# Minibinder design against a Halioglobus leucine-rich repeat protein

The target is a leucine-rich repeat domain-containing protein from Halioglobus.

Target sequence: MIQRILTVTALLLLAGCGSYDLSVNDRVVYTPRPLFSEYTIADPALASCVQNEIERLNITHASQLRDLNCSDSNVADLSGIEVFTGLSRLILRDNSIASVAPLGKLSLVIELDLRSNQIVDPRPLYDLPALQSLDLRGNGSLTCPGGGALLQLDTLTLPGHCPQR

Starting minibinder: MSEASRRFIEAFERFVERFAGGEGTAEELEEAAIRLLQGDYERISRELADEMTEEDRRELSAFRRAAYFVYKELLRRREAR

Predicted complex (target, then binder):
């Protein structure tokens, strides 16, 4: 009885140095929140930006990431971003992004800032069901959307070589 | 439902009535969609701007998004023929 009390006290005193379980009466009473690791992002710049935001917000599931700002972060490849299905606001300006195909599955995105990238084909963005605001300025080789595309948006800003809407 | 949304829905119903039976070309459908989703939408928004709350604006915008996806479905059906 006294030895069991001393054992619990000693385990609690050792708890200050890391991620391990604390036990009382052979039951786990504290488990540190696990690091979120159930995603794979190939671009190191995007991976670092996402990881910093996950840590800052103490996110434990991909769907919890709603706002992401990876502007001016040397991002080139968006592959892997599609697992963050809860994204509603995505700020990616001033990068080297060429393909927006990974964004085509982000069905909750409302605001998308893609200024000053290298996007040519905007078609993956056309049917995003929640999209309301899209900024594509500074994509100098963008294939301009036809008049029937992106008619649902509250705000659409296109590069200067495209007809303004 | 706001007055702006009611007027937009009336315009949208006329658009559906004209095109839902498969009549008209893809180009005619696109021209009509532009008139509805930009022309009518912007006119209604401007004419009723002083009467709309922020909630009314969100409601109207949601009807525009819904109407856009109906237009896209009508276009898809023409391409599948």
């Amino acid at each position: 009885m006294i030895q069991r009390i001393l054992t619990v006290t000693a385990l609690l005193l050792l708890a200050g140095c890391g991620s391990y379980d604390l036990s009382v009466n052979d039951r786990v009473v504290y488990t540190p929140r696990p690091l979120f690791s159930e995603y794979t992002i190939a671009d190191p710049a995007l991976a670092s930006c996402v990881q910093n935001e996950i840590e800052r917000l103490n996110i434990t599931h991909a769907s919890q990431l709603r706002d992401l700002n990876c502007s001016d972060s040397n991002v080139a490849d968006l592959s892997g971003i599609e697992v963050f299905t809860g994204l509603s606001r995505l700020i990616l300006r001033d990068n080297s992004i060429a393909s927006v195909a990974p964004l085509g599955k982000l069905s909750l995105v409302i605001e998308l800032d893609l200024r000053s990238n290298q996007i040519v084909d905007p078609r993956p963005l056309y049917d995003l069901p929640a999209l309301q605001s899209l900024d594509l300025r500074g994509n100098g080789s963008l294939t301009c959307p036809g008049g029937g595309a992106l008619l649902q948006l509250d705000t659409l800003t296109l590069p200067g070589h495209c007809p303004q809407r | 439902m706001s007055e702006a949304s009611r007027r937009f829905i009336e315009a949208f119903e006329r658009f559906v009535e004209r095109f839902a039976g498969g009549e008209g070309t893809a180009e005619e459908l696109e021209e009509a969609a532009i008139r509805l989703l930009q022309g009518d939408y912007e006119r209604i928004s401007r004419e009723l701007a002083d009467e709309m709350t922020e909630e009314d604006r969100r409601e109207l915008s949601a009807f525009r998004r819904a109407a856009y996806f109906v237009y896209k479905e009508l276009l898809r059906r023409r391409e599948a023929r």

All structures and binding effects described here were predicted by computation, not measured.

## 1. S61I+K72R

The starting design served as the baseline for comparison. On its helix 3, Ser61 hydrogen-bonded to target Asp154, and Lys72 formed a salt bridge with target Asp127. In simulations of the complex, S61I+K72R was predicted to bind less favorably than the baseline.

Arg72 kept the bridge and packed against target Tyr126, but Ile61 only grazed Asp154. The binder shifted, and its Arg64 lost its packing against target Gln152 and its bridge to Asp154. Isoleucine cannot replace serine's hydrogen bond, a plausible cost, although this pair alone could not assign blame.

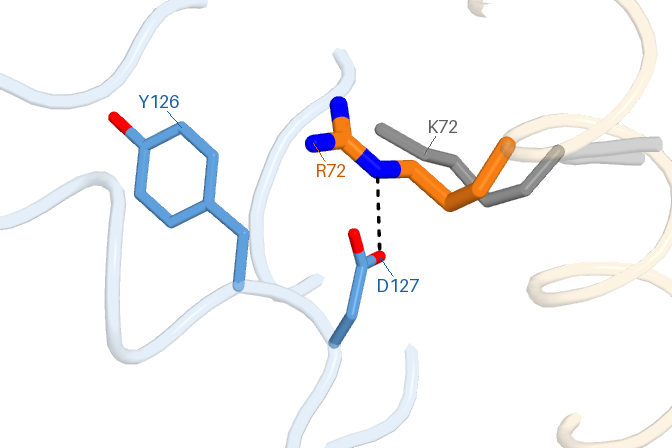
K72R beside target Tyr126 and Asp127, with the old side chain gray, the new one orange and target residues blue. Throughout, dashed lines are the polar contacts of just the one model drawn; only those that persist from model to model count as bonds in the text.

## 2. R64H

Binder Arg64, on helix 3, packed against target Gln152, hydrogen-bonded to the Leu153 backbone and formed a salt bridge with Asp154. With R64H, predicted binding appeared greatly diminished.

His64 still touched Gln152 and bonded to the target backbone at Leu151 and Gln152, while binder Tyr41 gained a hydrogen bond to Asp154. These apparently could not compensate for the original contacts, which short, mostly neutral histidine is poorly suited to make.

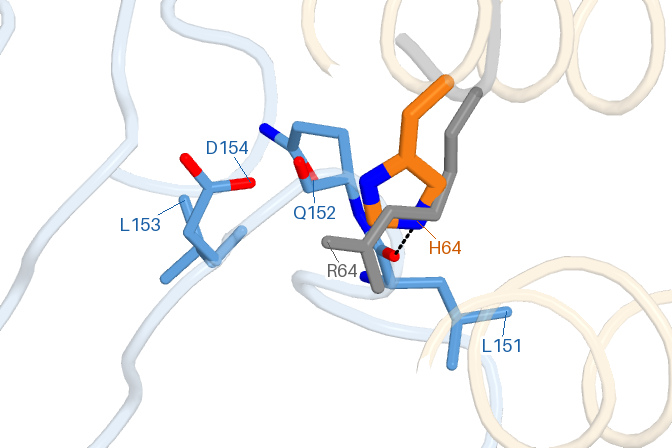
R64H with target Leu151, Gln152, Leu153 and Asp154.

## 3. Y41T+Y68W

Binder Tyr41, on helix 2, only brushed target Asp154. Binder Tyr68, on helix 3, hydrogen-bonded to the backbone of target Tyr126 and Leu150 and packed against Leu151 and Gln152. By the calculations, Y41T+Y68W probably made little difference to binding, and the baseline stayed.

Thr41 made no lasting contact. Trp68 lost the hydrogen bonds but kept the packing and extended it to target Asp127 and Pro129, while neighboring contacts rearranged. A larger aromatic surface may have offset the lost bonds.

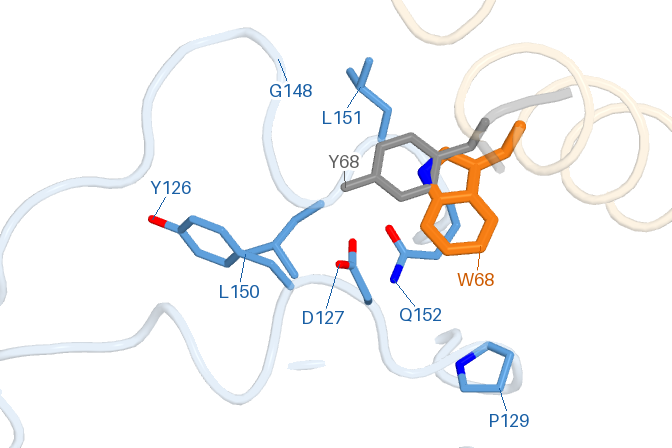
Y68W with target Tyr126, Asp127, Pro129, Leu150, Leu151 and Gln152.

## 4. Y71R

Binder Tyr71, on helix 3, lay in marginal contact with target Gly148 and Leu151. Compared with the baseline, Y71R was predicted to reduce affinity sharply.

No reliable binding geometry emerged. Such light contacts hardly explain the loss, but a flexible, charged side chain may have suited this nonpolar spot poorly, or the ring may have supported the binder's own fold.

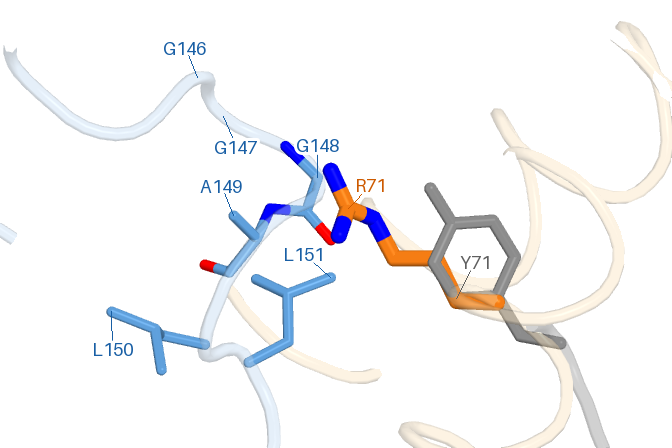
Y71R overlaid on the baseline pose, near target Gly148 and Leu151.

## 5. A33M+Y68Q

Binder Ala33, on helix 2, just reached target Leu151, against which binder Tyr68 packed while bonding to the nearby backbone. In simulations, A33M+Y68Q was predicted to bind far less favorably than the baseline.

The complex could not be modelled with confidence. Glutamine lacks tyrosine's broad ring, and methionine may have crowded the space beside Leu151; either could have been responsible.

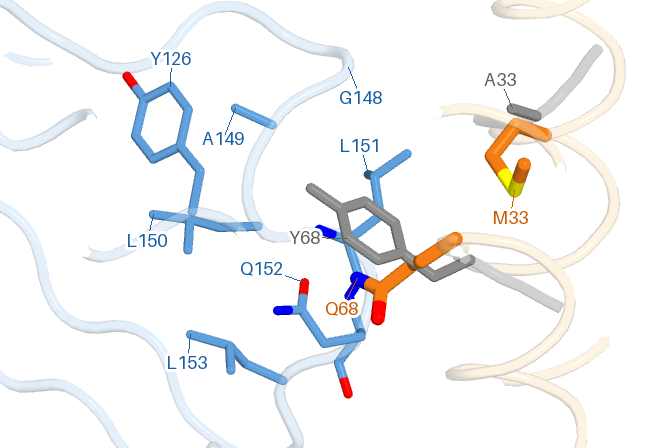
A33M+Y68Q overlaid on the baseline pose, with target Tyr126, Leu150, Leu151 and Gln152.

## 6. E30P

Binder Glu30, on helix 2, rested against target Gly148 and hydrogen-bonded to its backbone. In the presence of E30P, modelled binding appeared much weaker.

Pro30 had no stable contact with the target. Beyond removing a polar side chain from the edge of the interface, proline lacks a backbone amide hydrogen and may have disturbed the helix.

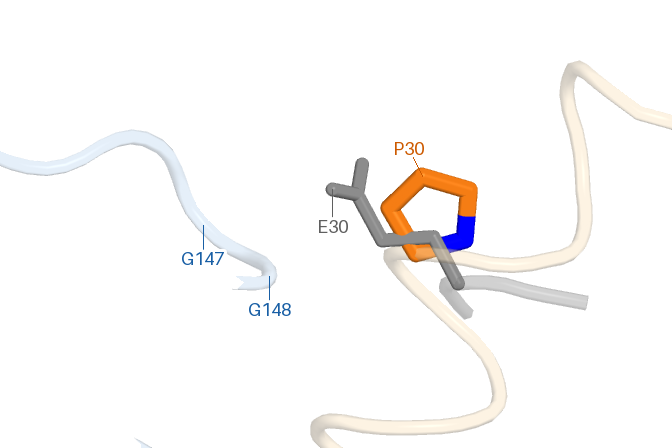
E30P near target Gly147 and Gly148.

## 7. R64D+Y68H

Binder Arg64 and Tyr68, a helical turn apart, together gripped the target loop from Leu150 to Asp154. According to the predictions, R64D+Y68H probably impaired binding severely.

The variant found no dependable pose. Aspartate would put a negative charge near target Asp154, and histidine offers less reach and surface than tyrosine, but their effects could not be separated.

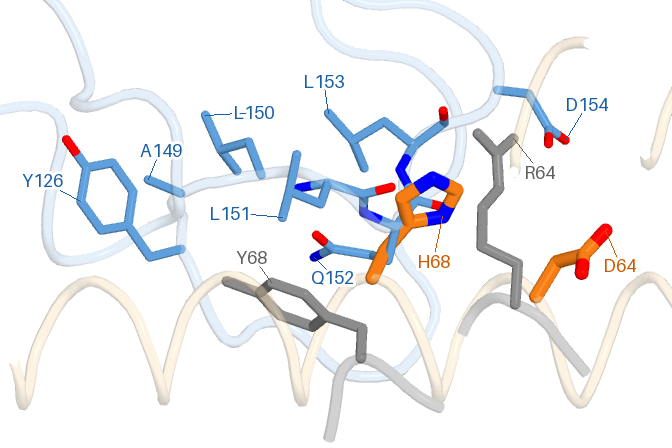
R64D+Y68H overlaid on the baseline pose, with target Tyr126 and Leu150 through Asp154.

## 8. Q38G

Binder Gln38, on helix 2, packed against target Leu151. Relative to the baseline, Q38G was predicted to lower affinity greatly.

The binder moved, leaving Gly38 faintly touching target Ser107, and the salt bridges to target Asp127 and Asp154 disappeared. Glycine has no side chain to cover Leu151 and tends to loosen helices, which could explain why the effects spread so far.

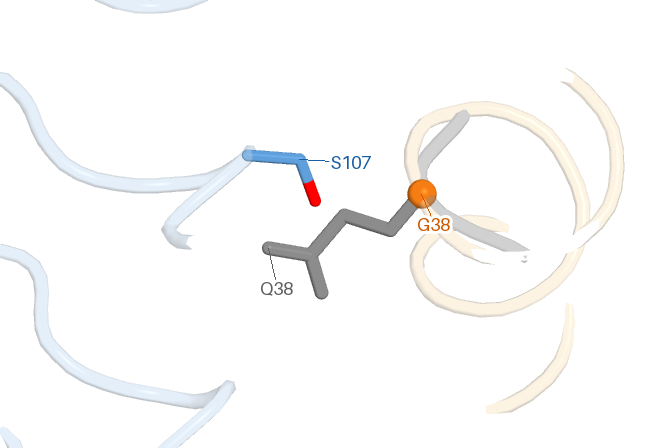
Q38G near target Ser107, with the earlier binder overlaid on the new pose.

## 9. Y68N+F69L

Next to binder Tyr68 and its backbone hydrogen bonds, binder Phe69 packed against target Asp127 and Pro129. From the simulated complex, Y68N+F69L was expected to bind much less favorably than the baseline.

Its placement on the target was uncertain. Removing adjacent rings presumably stripped much of the packing surface from helix 3, though neither substitution was tested alone.

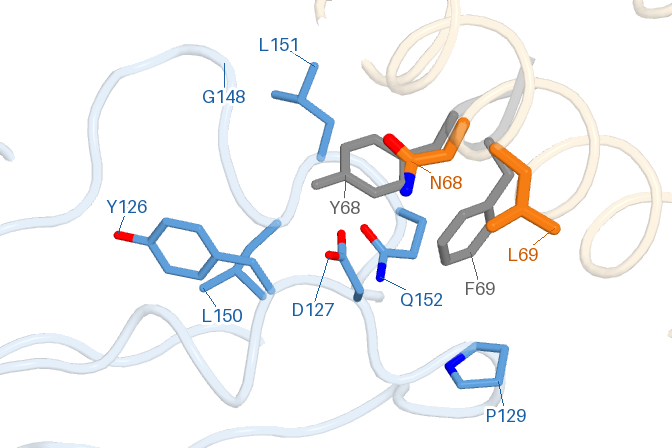
Y68N+F69L with target Tyr126, Asp127, Pro129, Leu150, Leu151 and Gln152.

## 10. Q38D

This variant altered binder Gln38, which lay against target Leu151. With Q38D, computed binding appeared diminished.

Asp38 scarcely reached Leu151. Binder Arg64 gained a hydrogen bond to that residue's backbone but lost its salt bridge with target Asp154. Together with Q38G, this suggested that position 38 needed enough length to cover the leucine.

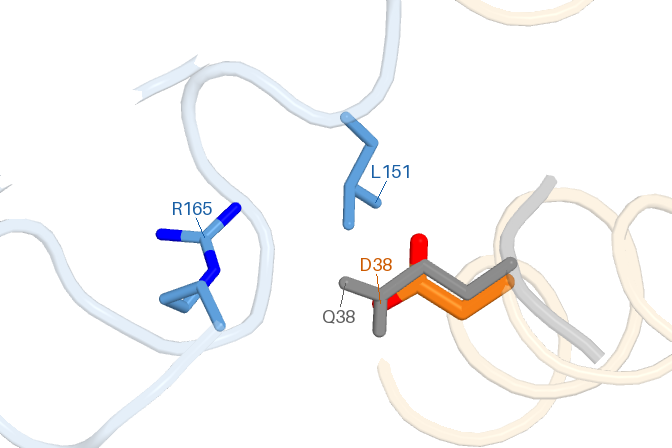
Q38D with target Leu151 and Arg165.

## 11. E30L

Here leucine replaced binder Glu30, which packed on and hydrogen-bonded to target Gly148. The modelling indicated that E30L probably weakened binding a great deal.

No trustworthy pose was obtained. Leucine is comfortable in helices, so helix disruption seemed an incomplete account of this position. Both leucine and proline removed a polar, charged group, which may have mattered at this edge.

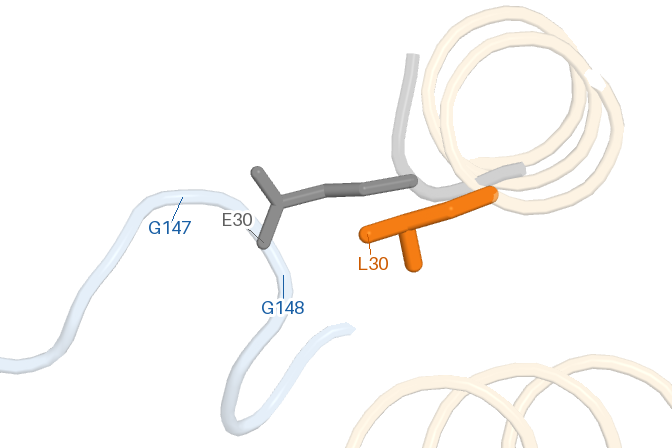
E30L overlaid on the baseline pose, near target Gly147 and Gly148.

## 12. K72R

Binder Lys72, the salt-bridge partner of target Asp127, was now changed on its own. Compared with the baseline, K72R was predicted to enhance affinity, and it became the new baseline.

Arg72 retained the bridge and packed against target Tyr126. Binder Arg76 also paired with Asp127, and binder Tyr68 gained packing against target Leu150. Arginine's flat guanidinium group likely suited a site offering both a carboxylate and an aromatic ring. This result pointed to S61I as the liability in the first variant.

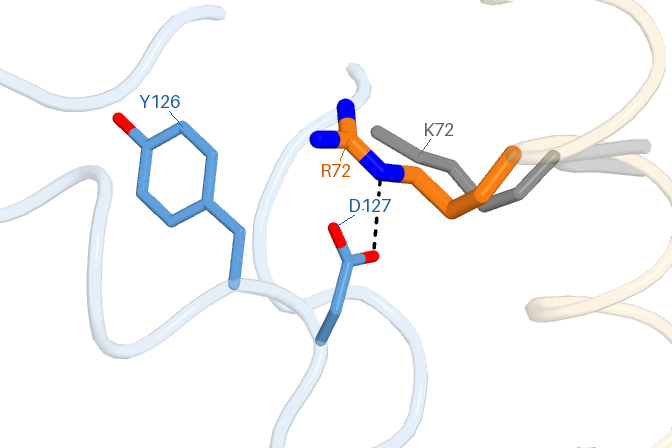
K72R with target Tyr126 and Asp127.

## 13. L37F+R64K

Binder Leu37, on helix 2, packed against target Leu151, while binder Arg64 engaged Asp154 and the Leu153 backbone. In simulations, L37F+R64K was predicted to bind more favorably than the baseline, so both substitutions were carried forward alongside K72R.

Phe37 stayed on Leu151, perhaps covering it more fully. Lys64 kept arginine's interactions and also packed against target Gln152. At target Gly148, binder Tyr71 gained a backbone hydrogen bond as binder Glu30 withdrew, so the glutamate's direct contact was apparently dispensable here. This pair alone did not reveal which substitution helped.

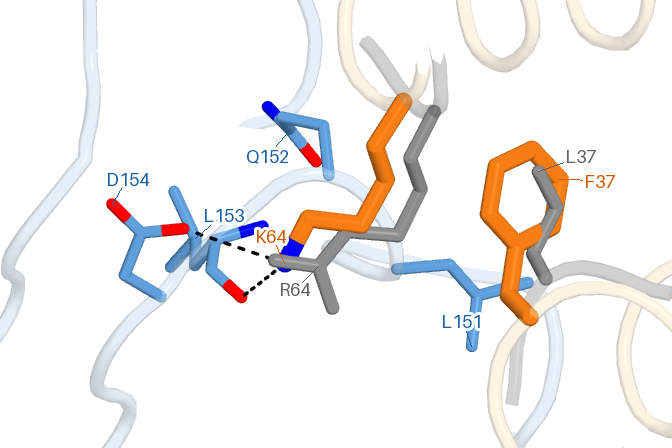
L37F+R64K with target Leu151, Gln152, Leu153 and Asp154.

## 14. K64R+R72K

Binder Lys64 contacted target Gln152, Leu153 and Asp154, and binder Arg72 contacted target Tyr126 and Asp127. With both returned to their starting identities in K64R+R72K, predicted binding appeared reduced, and the baseline was retained.

Arg64 bonded to the target backbone but made no bridge to Asp154. Lys72 held Asp127 without packing on Tyr126, and binder Arg76 lost its bridge. Undoing the earlier gains around position 72 was a likely contributor.

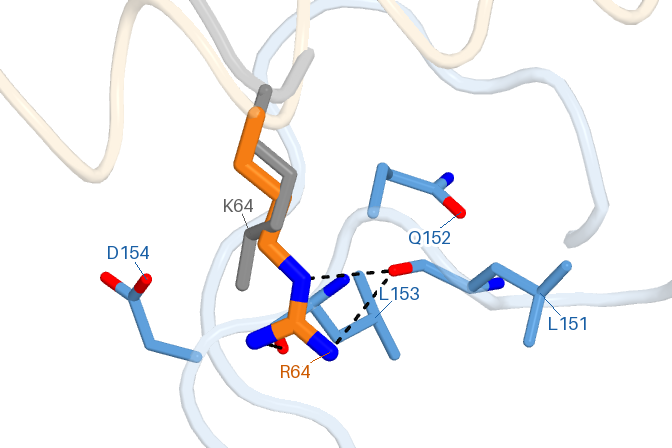
K64R, from the double variant, with target Leu151, Gln152, Leu153 and Asp154.

## 15. K64R

This time only binder Lys64, with its contacts from target Gln152 to Asp154, was replaced. In the models, K64R probably made no real difference to binding, so lysine stayed.

Arg64 preserved the packing, backbone bonding and salt bridge. Either long, positive side chain evidently served. By inference, L37F accounted for most of the gain in variant 13, and R72K for most of the loss in variant 14.

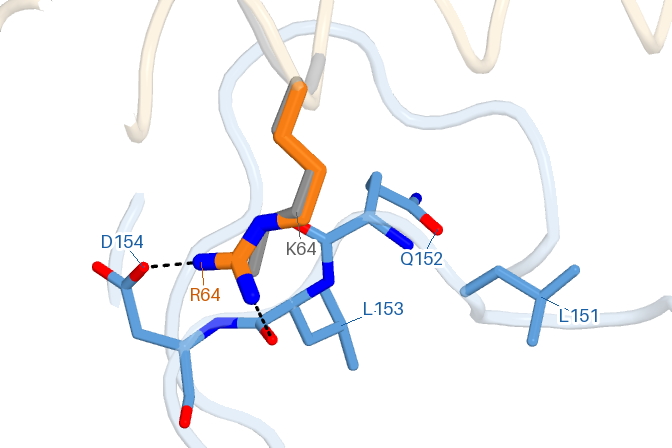
K64R alone, with target Leu151, Gln152, Leu153 and Asp154.

## 16. Y68K

Binder Tyr68 now packed against target Leu150, Leu151 and Gln152 and bonded to the backbone of Tyr126 and Leu150. Against the baseline, Y68K was predicted to reduce affinity drastically.

The prediction did not settle on a credible complex. This single substitution supported what the pairs had suggested: the site seemed to need a large aromatic residue, since only the tryptophan variant had been tolerated.

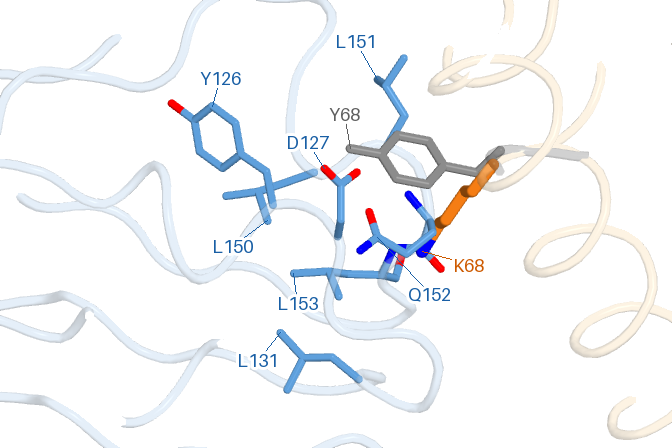
Y68K overlaid on the baseline pose, with target Tyr126, Leu150, Leu151 and Gln152.

## 17. Q38K

Binder Gln38 still packed against target Leu151. In simulations, Q38K was predicted to bind about as favorably as the baseline and was not adopted.

Lys38 maintained that contact. Its methylene groups could presumably cover the leucine as glutamine's did, which glycine and the short aspartate could not.

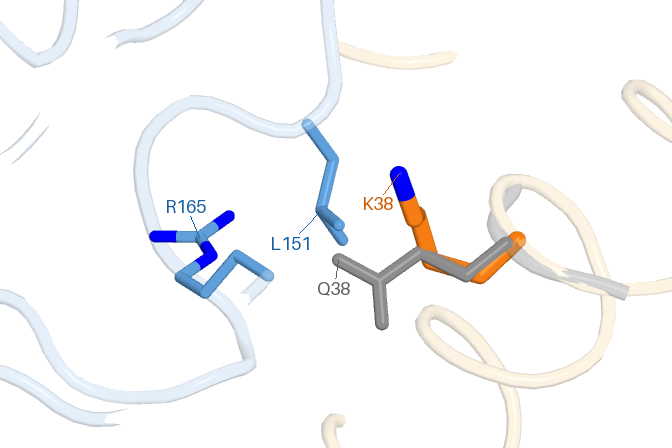
Q38K with target Leu151 and Arg165.

## 18. F69H

Binder Phe69, on helix 3, lay against target Asp127 and Pro129. In the presence of F69H, computed binding appeared essentially unaffected, and phenylalanine was kept.

His69 packed against the same residues, suggesting that a smaller, more polar ring was sufficient here.

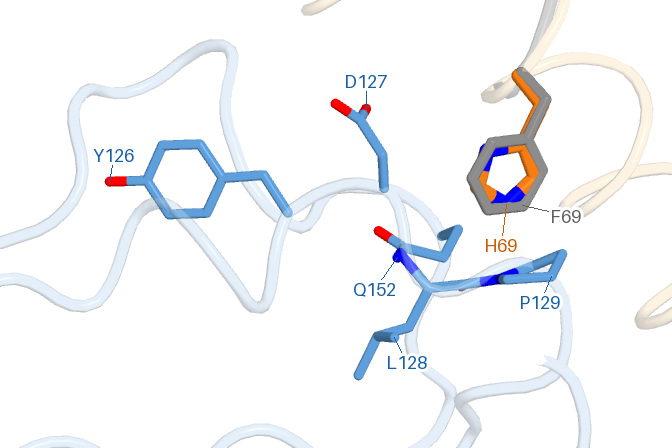
F69H near target Asp127 and Pro129, with the earlier binder overlaid on the new pose.

## What the target wants from a binder

The best design carried L37F+R64K+K72R. It had a confidently modelled interface and was predicted to bind far better than the starting design.

Final minibinder: MSEASRRFIEAFERFVERFAGGEGTAEELEEAAIRLFQGDYERISRELADEMTEEDRRELSAFKRAAYFVYRELLRRREAR

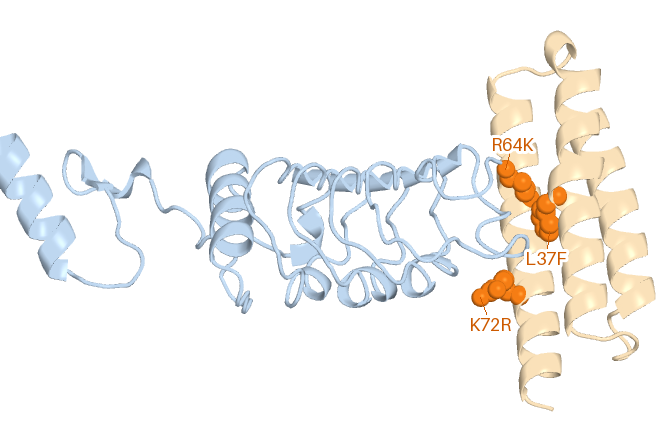
The final complex, with the target pale blue, the binder pale orange and side chains that differ from the start as orange spheres.

The predictions favor a binder that covers the target's loops around Leu151 and pairs positive charges with the flanking Asp127 and Asp154. At the center, binder position 68 needs a large aromatic residue, with tyrosine supplying both packing and backbone hydrogen bonds. Phenylalanine at 37 and a long side chain at 38, glutamine or lysine, complete the cover over Leu151.

On one flank, the models prefer arginine at binder position 72, where it meets both target Tyr126 and Asp127, supported by binder Arg76. Phenylalanine or histidine at 69 suits target Pro129. On the other flank, lysine or arginine at 64 and the hydrogen-bonding Ser61 serve target Asp154.

Binder Tyr71 and Glu30, near target Gly148, are best retained, although contacts only partly explain their sensitivity. The predictions argue against small or flexible polar residues at 68, short or acidic ones at 38 and 64, isoleucine at 61, arginine at 71, and proline or leucine at 30.